Side-chain substitutions in a minibinder against a putative pterin-4-alpha-carbinolamine dehydratase

The starting design is a 94-residue minibinder that sets three helices and a short strand against a putative pterin-4-alpha-carbinolamine dehydratase from a Bacteroidota bacterium. All structures and binding effects described here are computed predictions, not measurements.

Target sequence: MQRYQPEEVQQRLVFYPEWRYQEGALVREYEFADFLEAWGFLTQIALLAERHNHHPEIWTVYHRVRLRWSTHEAGGVTEKDFTLVEEADRVYASFARGRT

Starting binder sequence: PSSEFSEEEFEEMPPEMREQFLEAAQYGIDNRPDFAKLLRDDDDDDDDDDDDDDEEILDLIERASRRYGWLIKAAFLAANNPEPYKDGIYLKPD

Co-folded model of the target and the binder:
């Protein structure tokens, strides 16, 4: 229930440089090698969201996925959002490690 | 929003897509040890068995299928027929 002030959000975002703080939410777009990877990622995000009972806004087109995390009952960003940011990035990392 | 869907269009996932969702979820668990740990809720050491973990994971899959199944279906349809979905598919679950 503890909403972070914008300054606190920005301080924490130093550890998540691909994420942006936009309009009370944490936002990142992920890019995948193809649709099947994006689809697999979406499936895993769905499972994580259910495990935490905390759900993102999702936008997806082909191999691109955008996630937006906020805590509606707090009116902003909370520790719950950063937990999901961390875990979503860990899921993504296993898709991305073989592309370089 | 150009990607809005009515709830009536997505009230139930087709059996073939439900099976693909389950297969993708299980593949992720089996091949991604870090992901499997994220799904487990046992910070306290308890005597849970594989059976208990399997039941919890299956319950997660069922609940995720109900909430996200229409998104997963729409994304799959977009892969087959991209032009109606060129602006993307948007979900706001709550």
């Amino acid at each position: 229930m503890q909403r972070y002030q914008p300054e606190e959000v920005q301080q924490r975002l130093v550890f998540y440089p691909e994420w942006r703080y936009q309009e009370g939410a944490l936002v990142r777009e992920y890019e995948f090698a193809d649709f099947l990877e994006a689809w697999g990622f979406l499936t895993q995000i769905a499972l994580l969201a259910e495990r935490h009972n905390h759900h993102p806004e999702i936008w997806t087109v082909y191999h691109r996925v955008r996630l937006r995390w906020s805590t509606h009952e707090a009116g902003g960003v909370t520790e719950k959002d950063f937990t999901l940011v961390e875990e979503a990035d860990r899921v993504y990392a296993s898709f991305a490690r073989g592309r370089t | 929003p150009s990607s809005e869907f009515s709830e009536e269009e997505f009230e139930e996932m087709p059996p073939e897509m439900r099976e693909q969702f389950l297969e993708a979820a299980q593949y992720g668990i089996d091949n991604r040890p870090d992901f499997a740990k994220l799904l487990r809720d046992d910070d306290d050491d308890d005597d849970d068995d594989d059976d208990d973990d399997d039941e919890e994971i299956l319950d997660l899959i069922e609940r995720a299928s109900r909430r996200y199944g229409w998104l997963i279906k729409a994304a799959f349809l977009a892969a087959n027929n991209p032009e109606p979905y060129k602006d993307g598919i948007y979900l706001k679950p709550d």

The binder's helices surround the target helix running from Phe35 to Arg51. Binder helix 1 touches target Trp39 and Thr43, helix 2 covers Leu47 and Leu48, and helix 3 reaches from Phe35 to Glu50 and His55. The binder's strand pairs with the target backbone at Ile58 and Thr60. Each mutant is built on, and compared with, the best design so far, called the template. Substitutions always refer to the binder.

With R32T and Y68A applied, predicted binding is greatly reduced, and the mutant cannot be placed reliably on the target. In the template, loop residue Arg32 hydrogen-bonds to target Ser94, while Tyr68 of helix 3 rests against target Ala46, Ala49, His55 and Ile58 and hydrogen-bonds to His55. The shorter replacements probably cannot reach these partners.

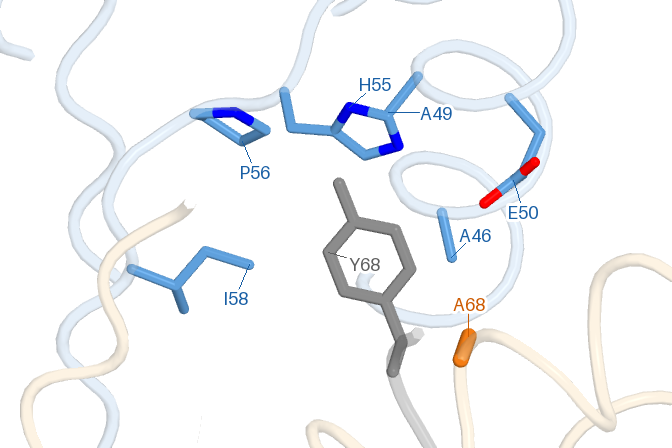
Y68A beside target Ala46, His55 and Ile58, with the old side chain gray, the new one orange and target residues blue. In every panel, a dashed line is a polar contact in that particular model; only those that persist from model to model count as bonds in the text.

The Q20L/A75V mutant is predicted to bind more tightly than the template. Gln20 in helix 1 and Ala75 in helix 3 only graze target Trp39, whereas leucine and valine both settle against it. Added nonpolar surface plausibly suits the large indole ring, though neither substitution can be credited separately. This mutant becomes the template.

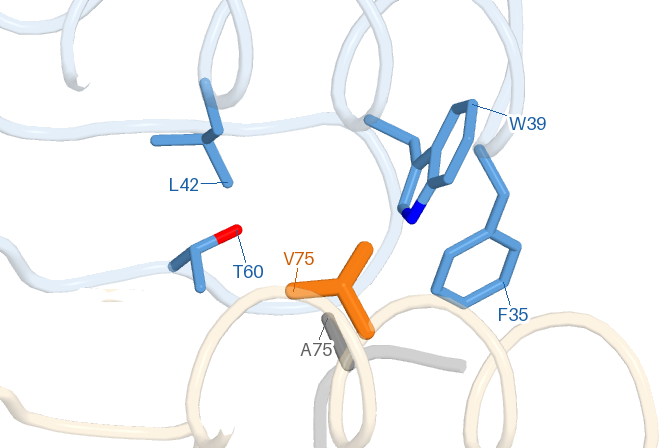
A75V near target Phe35 and Trp39.

When introduced into helix 2, F35L and L39D severely impair predicted binding, leaving no dependable bound arrangement. Binder Phe35 covers target Gln44, Leu47, Leu48 and Val91, and binder Leu39 touches Leu47. Shrinking one side chain and charging the other would be expected to spoil this largely hydrophobic patch.

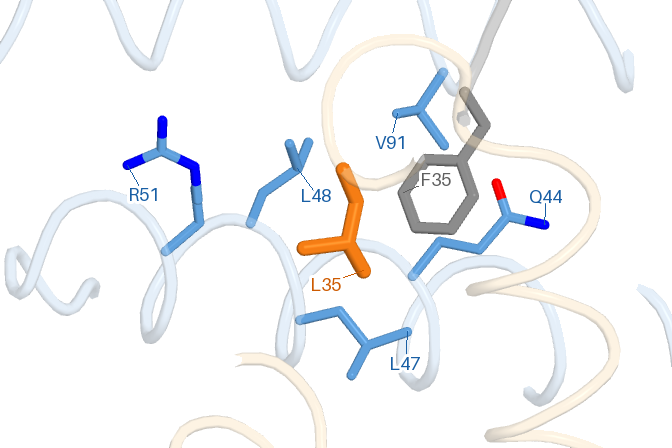
F35L, laid onto the template's pose, near target Gln44, Leu47, Leu48 and Val91.

I72F is computed to make the binder tighter than the template. Isoleucine at this helix 3 position contacts target Trp39 and Leu42; phenylalanine keeps both and extends to Thr43 and Ala46. The broader ring appears to fill the space along the target helix better, although a backbone hydrogen bond to Trp39 disappears. I72F is carried forward.

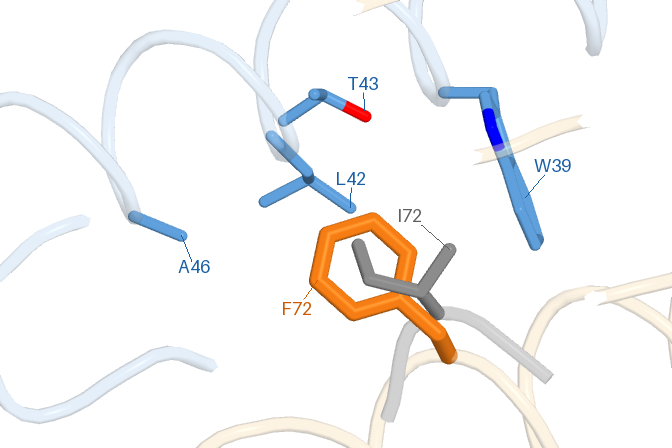
I72F among target Trp39, Leu42, Thr43 and Ala46.

If A24L and R40N are tested together, the mutant is expected to come out behind the template. In helix 1, leucine trades the contact of Ala24 with target Thr43 for one with Trp39. Loop residue Arg40 has a backbone hydrogen bond with target Arg51, but asparagine makes no lasting contact. Either change could be responsible.

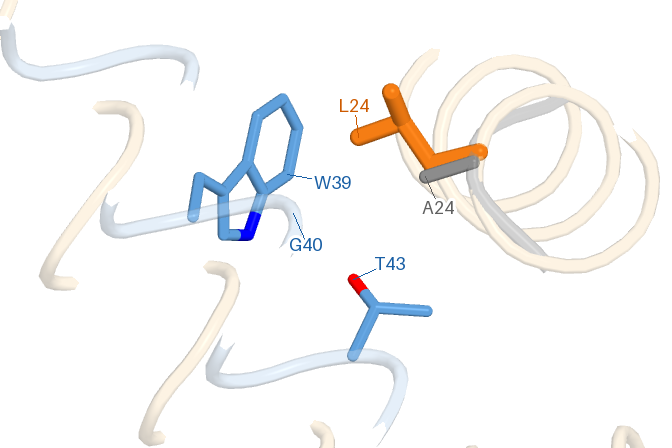
A24L near target Trp39, Gly40 and Thr43.

The R67K/F72D mutant is modelled to engage the target far more weakly than the template, and its position becomes uncertain. Arg67 of helix 3 normally forms a salt bridge with target Glu50 and a hydrogen bond with His55, which lysine may not reproduce. Aspartate puts a charge where the Phe72 ring lay against target Trp39 and Leu42, probably a costly burial.

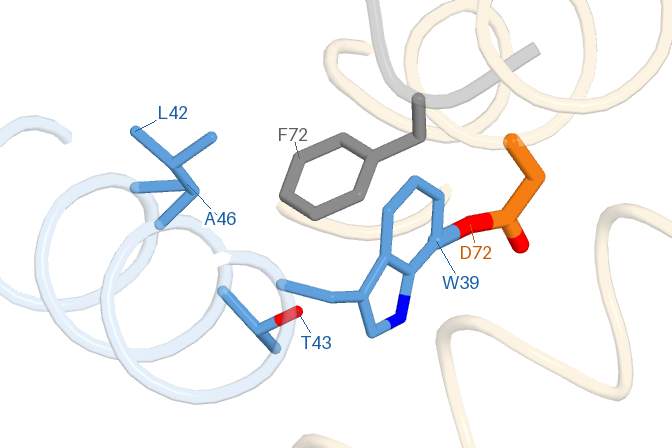
F72D among target Trp39, Leu42, Thr43 and Ala46.

With A24Q applied, predicted binding is maintained. Glutamine leaves target Thr43 for Leu36 and Trp39. Elsewhere, binder Asp34 gains a salt bridge to target Arg97, while hydrogen bonds to target Ser94 and Arg51 vanish. The gains and losses may cancel, and the template stays unchanged.

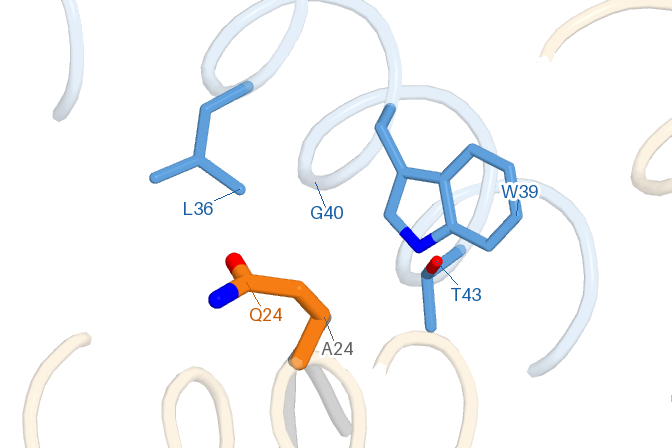
A24Q near target Leu36, Trp39 and Thr43.

The L20R/A64I mutant is predicted to bind less tightly than the template. Binder Leu20 lies against target Phe35 and Trp39, but arginine abandons both for Leu36. In helix 3, isoleucine touches target Ala46 just as Ala64 does. Uncovering the aromatic pair is a plausible cause, though crowding by isoleucine cannot be excluded.

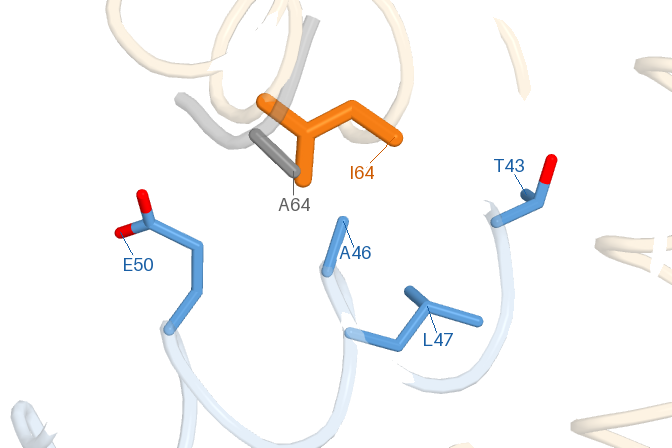
A64I near target Thr43, Ala46, Leu47 and Glu50.

Introduced together, F21Y and Y68A sharply impair predicted binding, and no trustworthy complex emerges. F21Y adds a hydroxyl to a helix 1 ring that touches target Thr43, while Y68A removes the ring lying against target Ala46, His55 and Ile58. Both mutants containing Y68A fare very poorly, which implicates Tyr68 without isolating it.

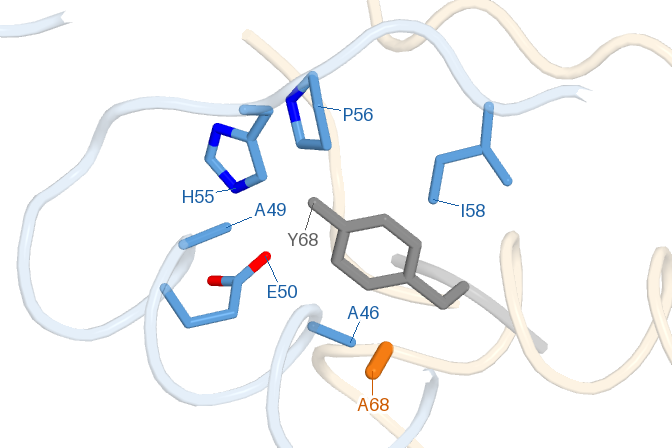
Y68A near target Ala46, His55 and Ile58.

R32N with L38M is expected to yield a tighter binder than the template. Asparagine retains the hydrogen bond to target Ser94 and adds one to Gln44. Methionine in helix 2 keeps leucine's contacts with target Leu48, Glu87 and Arg90, and its backbone bonds to Arg51 as that of binder Arg40 lets go. A compact amide and a flexible nonpolar chain may fit these mixed surroundings better. Both substitutions enter the template.

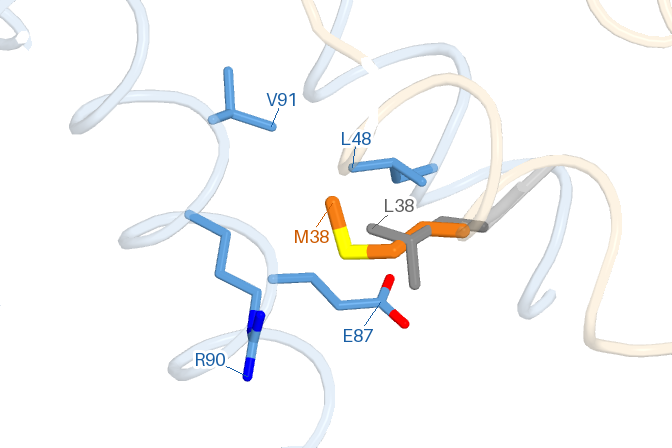
L38M among target Leu48, Glu87, Arg90 and Val91.

If tested, the G28Q/R67K mutant is predicted to fall behind the template. Gly28 in helix 1 scarcely reaches the target, whereas glutamine meets target Gly40, Thr43 and Gln44, hydrogen-bonding to the last. Lysine, however, loses arginine's salt bridge to target Glu50 and hydrogen bond to His55, and binder Leu20 and Ala24 also shed contacts. These losses apparently outweigh the gain.

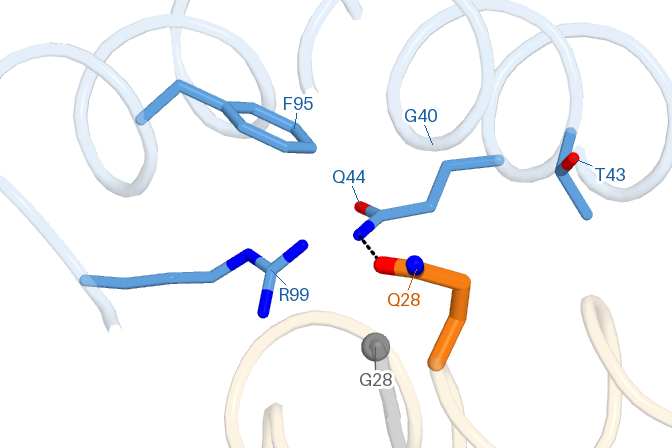
G28Q near target Gly40, Thr43 and Gln44.

The D34E/L91Y mutant is expected to engage the target about as strongly as the template. In helix 2, the longer glutamate turns a simple contact with target Arg90 into a salt bridge. Strand position 91 pairs with target Ile58 through the backbone with either side chain. The new charge pair brings no evident benefit, and neither substitution is kept.

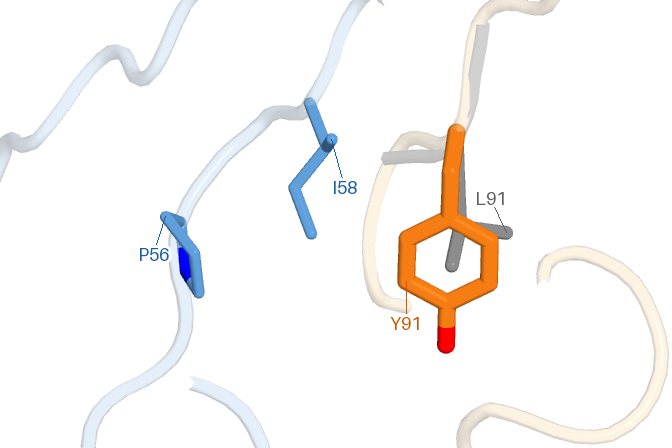
L91Y beside target Pro56 and Ile58.

With A25E and V75A applied, computed binding is much reduced. Glutamate in helix 1 brings a charge against nonpolar target Leu47, which Ala25 hardly touches. Alanine at 75 withdraws from target Phe35 and Trp39, and binder Leu20 also loses Phe35. Both the misplaced charge and the thinner aromatic cover could contribute.

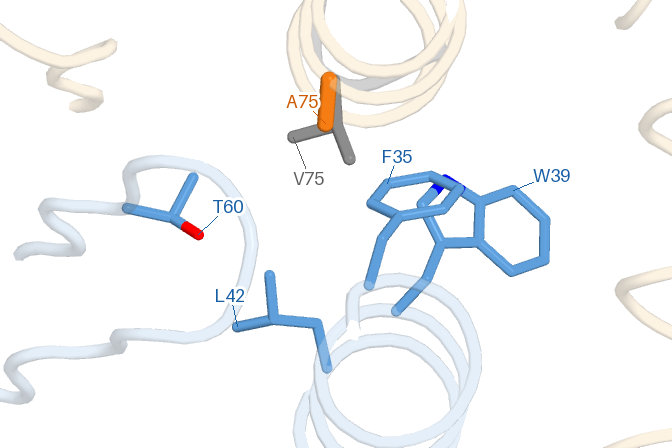
V75A near target Phe35 and Trp39.

Taken alone, the G28Y mutant is predicted to bind about as tightly as the template. Tyrosine reaches target Gly40, Gln44 and Phe95, where glycine offers almost nothing, but binder Leu20 loses a backbone hydrogen bond to target Trp39. The site seems to accept bulk without rewarding it, and glycine remains.

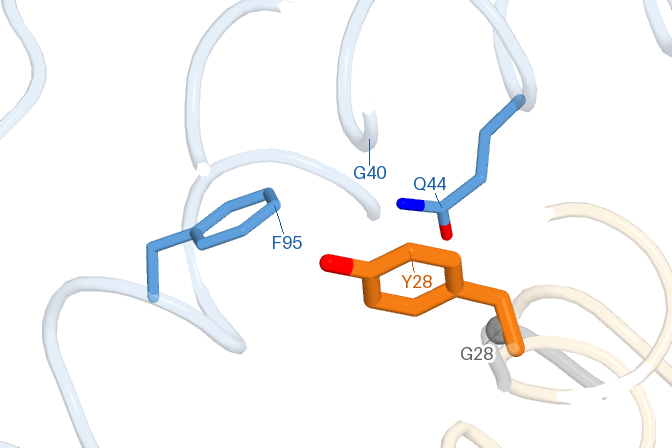
G28Y among target Gly40, Gln44 and Phe95.

When introduced into the strand, I89V and Y90T have little effect on predicted binding. Valine preserves the backbone pairing with target Thr60. Threonine still touches target Glu57 but lacks tyrosine's hydrogen bond to it and its contact with Trp59. The strand therefore seems to depend mainly on its backbone, and the template stands.

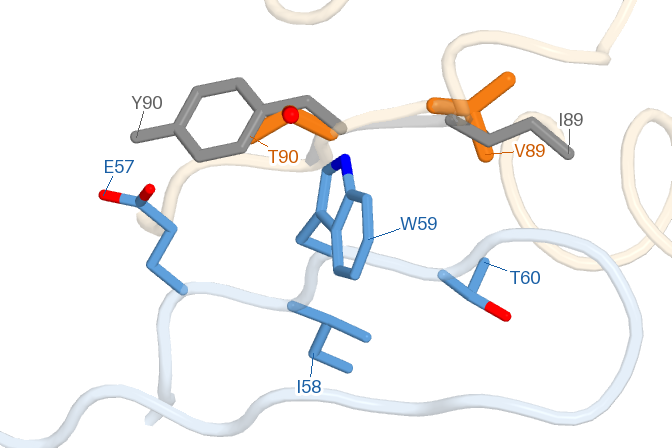
I89V and Y90T along target Glu57, Ile58, Trp59 and Thr60.

L39I with L91Y is modelled to make the binder tighter than the template. Isoleucine shifts the helix 2 contact from target Leu47 to Leu48 and gives up a backbone bond to Arg51, while tyrosine preserves the pairing with target Ile58. New hydrogen bonds join binder Ala24 to target Gln44 and binder Asn32 to target Arg90. Since L91Y made no difference alongside D34E, L39I is the likelier cause, perhaps by reseating the helices, but it is never tested alone. Both are carried forward.

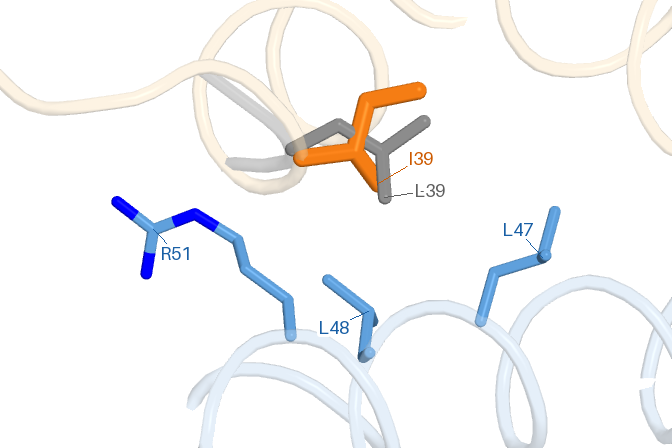
L39I near target Leu47, Leu48 and Arg51.

If D34T and R40Q are tested, the mutant is expected to trail the template. Here Asp34 forms a salt bridge with target Arg90, which neutral threonine can only touch. Glutamine loses the backbone hydrogen bond that Arg40 makes with target Arg51, and the new bonds at binder Ala24 and Asn32 disappear. A weakened polar network is a reasonable explanation.

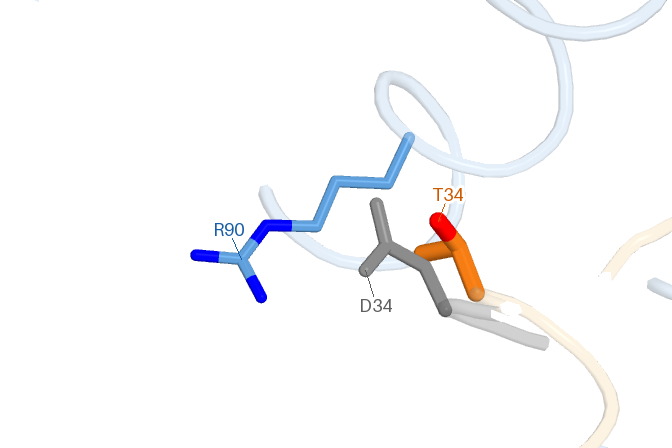
D34T beside target Arg90.

The best design overall carries Q20L, R32N, L38M, L39I, I72F, A75V and L91Y. It is predicted to bind far better than the starting design, through a confidently modelled interface.

Final binder sequence: PSSEFSEEEFEEMPPEMRELFLEAAQYGIDNNPDFAKMIRDDDDDDDDDDDDDDEEILDLIERASRRYGWLFKAVFLAANNPEPYKDGIYYKPD

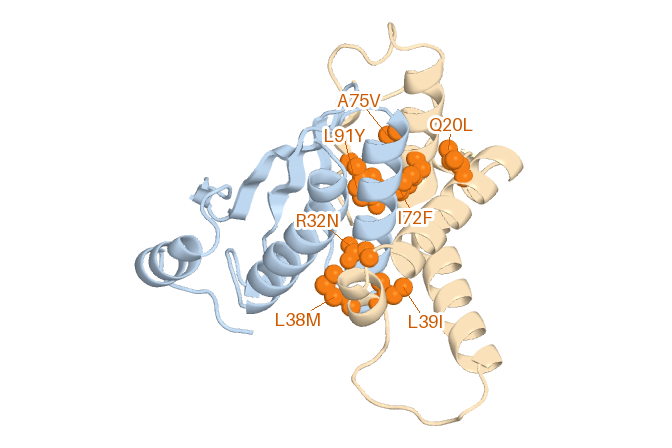
The final complex, with the target pale blue, the binder pale orange and side chains that differ from the start shown as orange spheres.

For this target, the predictions favor nonpolar cover from Phe35 to Leu48. Binder Leu20 and Val75 enclose the target's Phe35 and Trp39, and an aromatic ring at binder position 72, the one gain traced to a single substitution, spans target Trp39 to Ala46. Binder Phe35, Met38 and Ile39 cover the patch around target Leu48. At the polar margins, the favored designs keep Tyr68 against target His55, Arg67 against Glu50, an acid at 34 beside Arg90 and asparagine at 32 near Ser94. The strand needs its backbone pairing with target Ile58 and Thr60 but tolerates different side chains.

The predictions disfavor charges at binder positions 20, 25, 39 and 72, smaller side chains at 35, 68 and 75, and replacement of Arg40 or Arg67, although all of these lessons come from paired substitutions. Extra bulk at 24 or 28 adds contacts without improving predicted binding.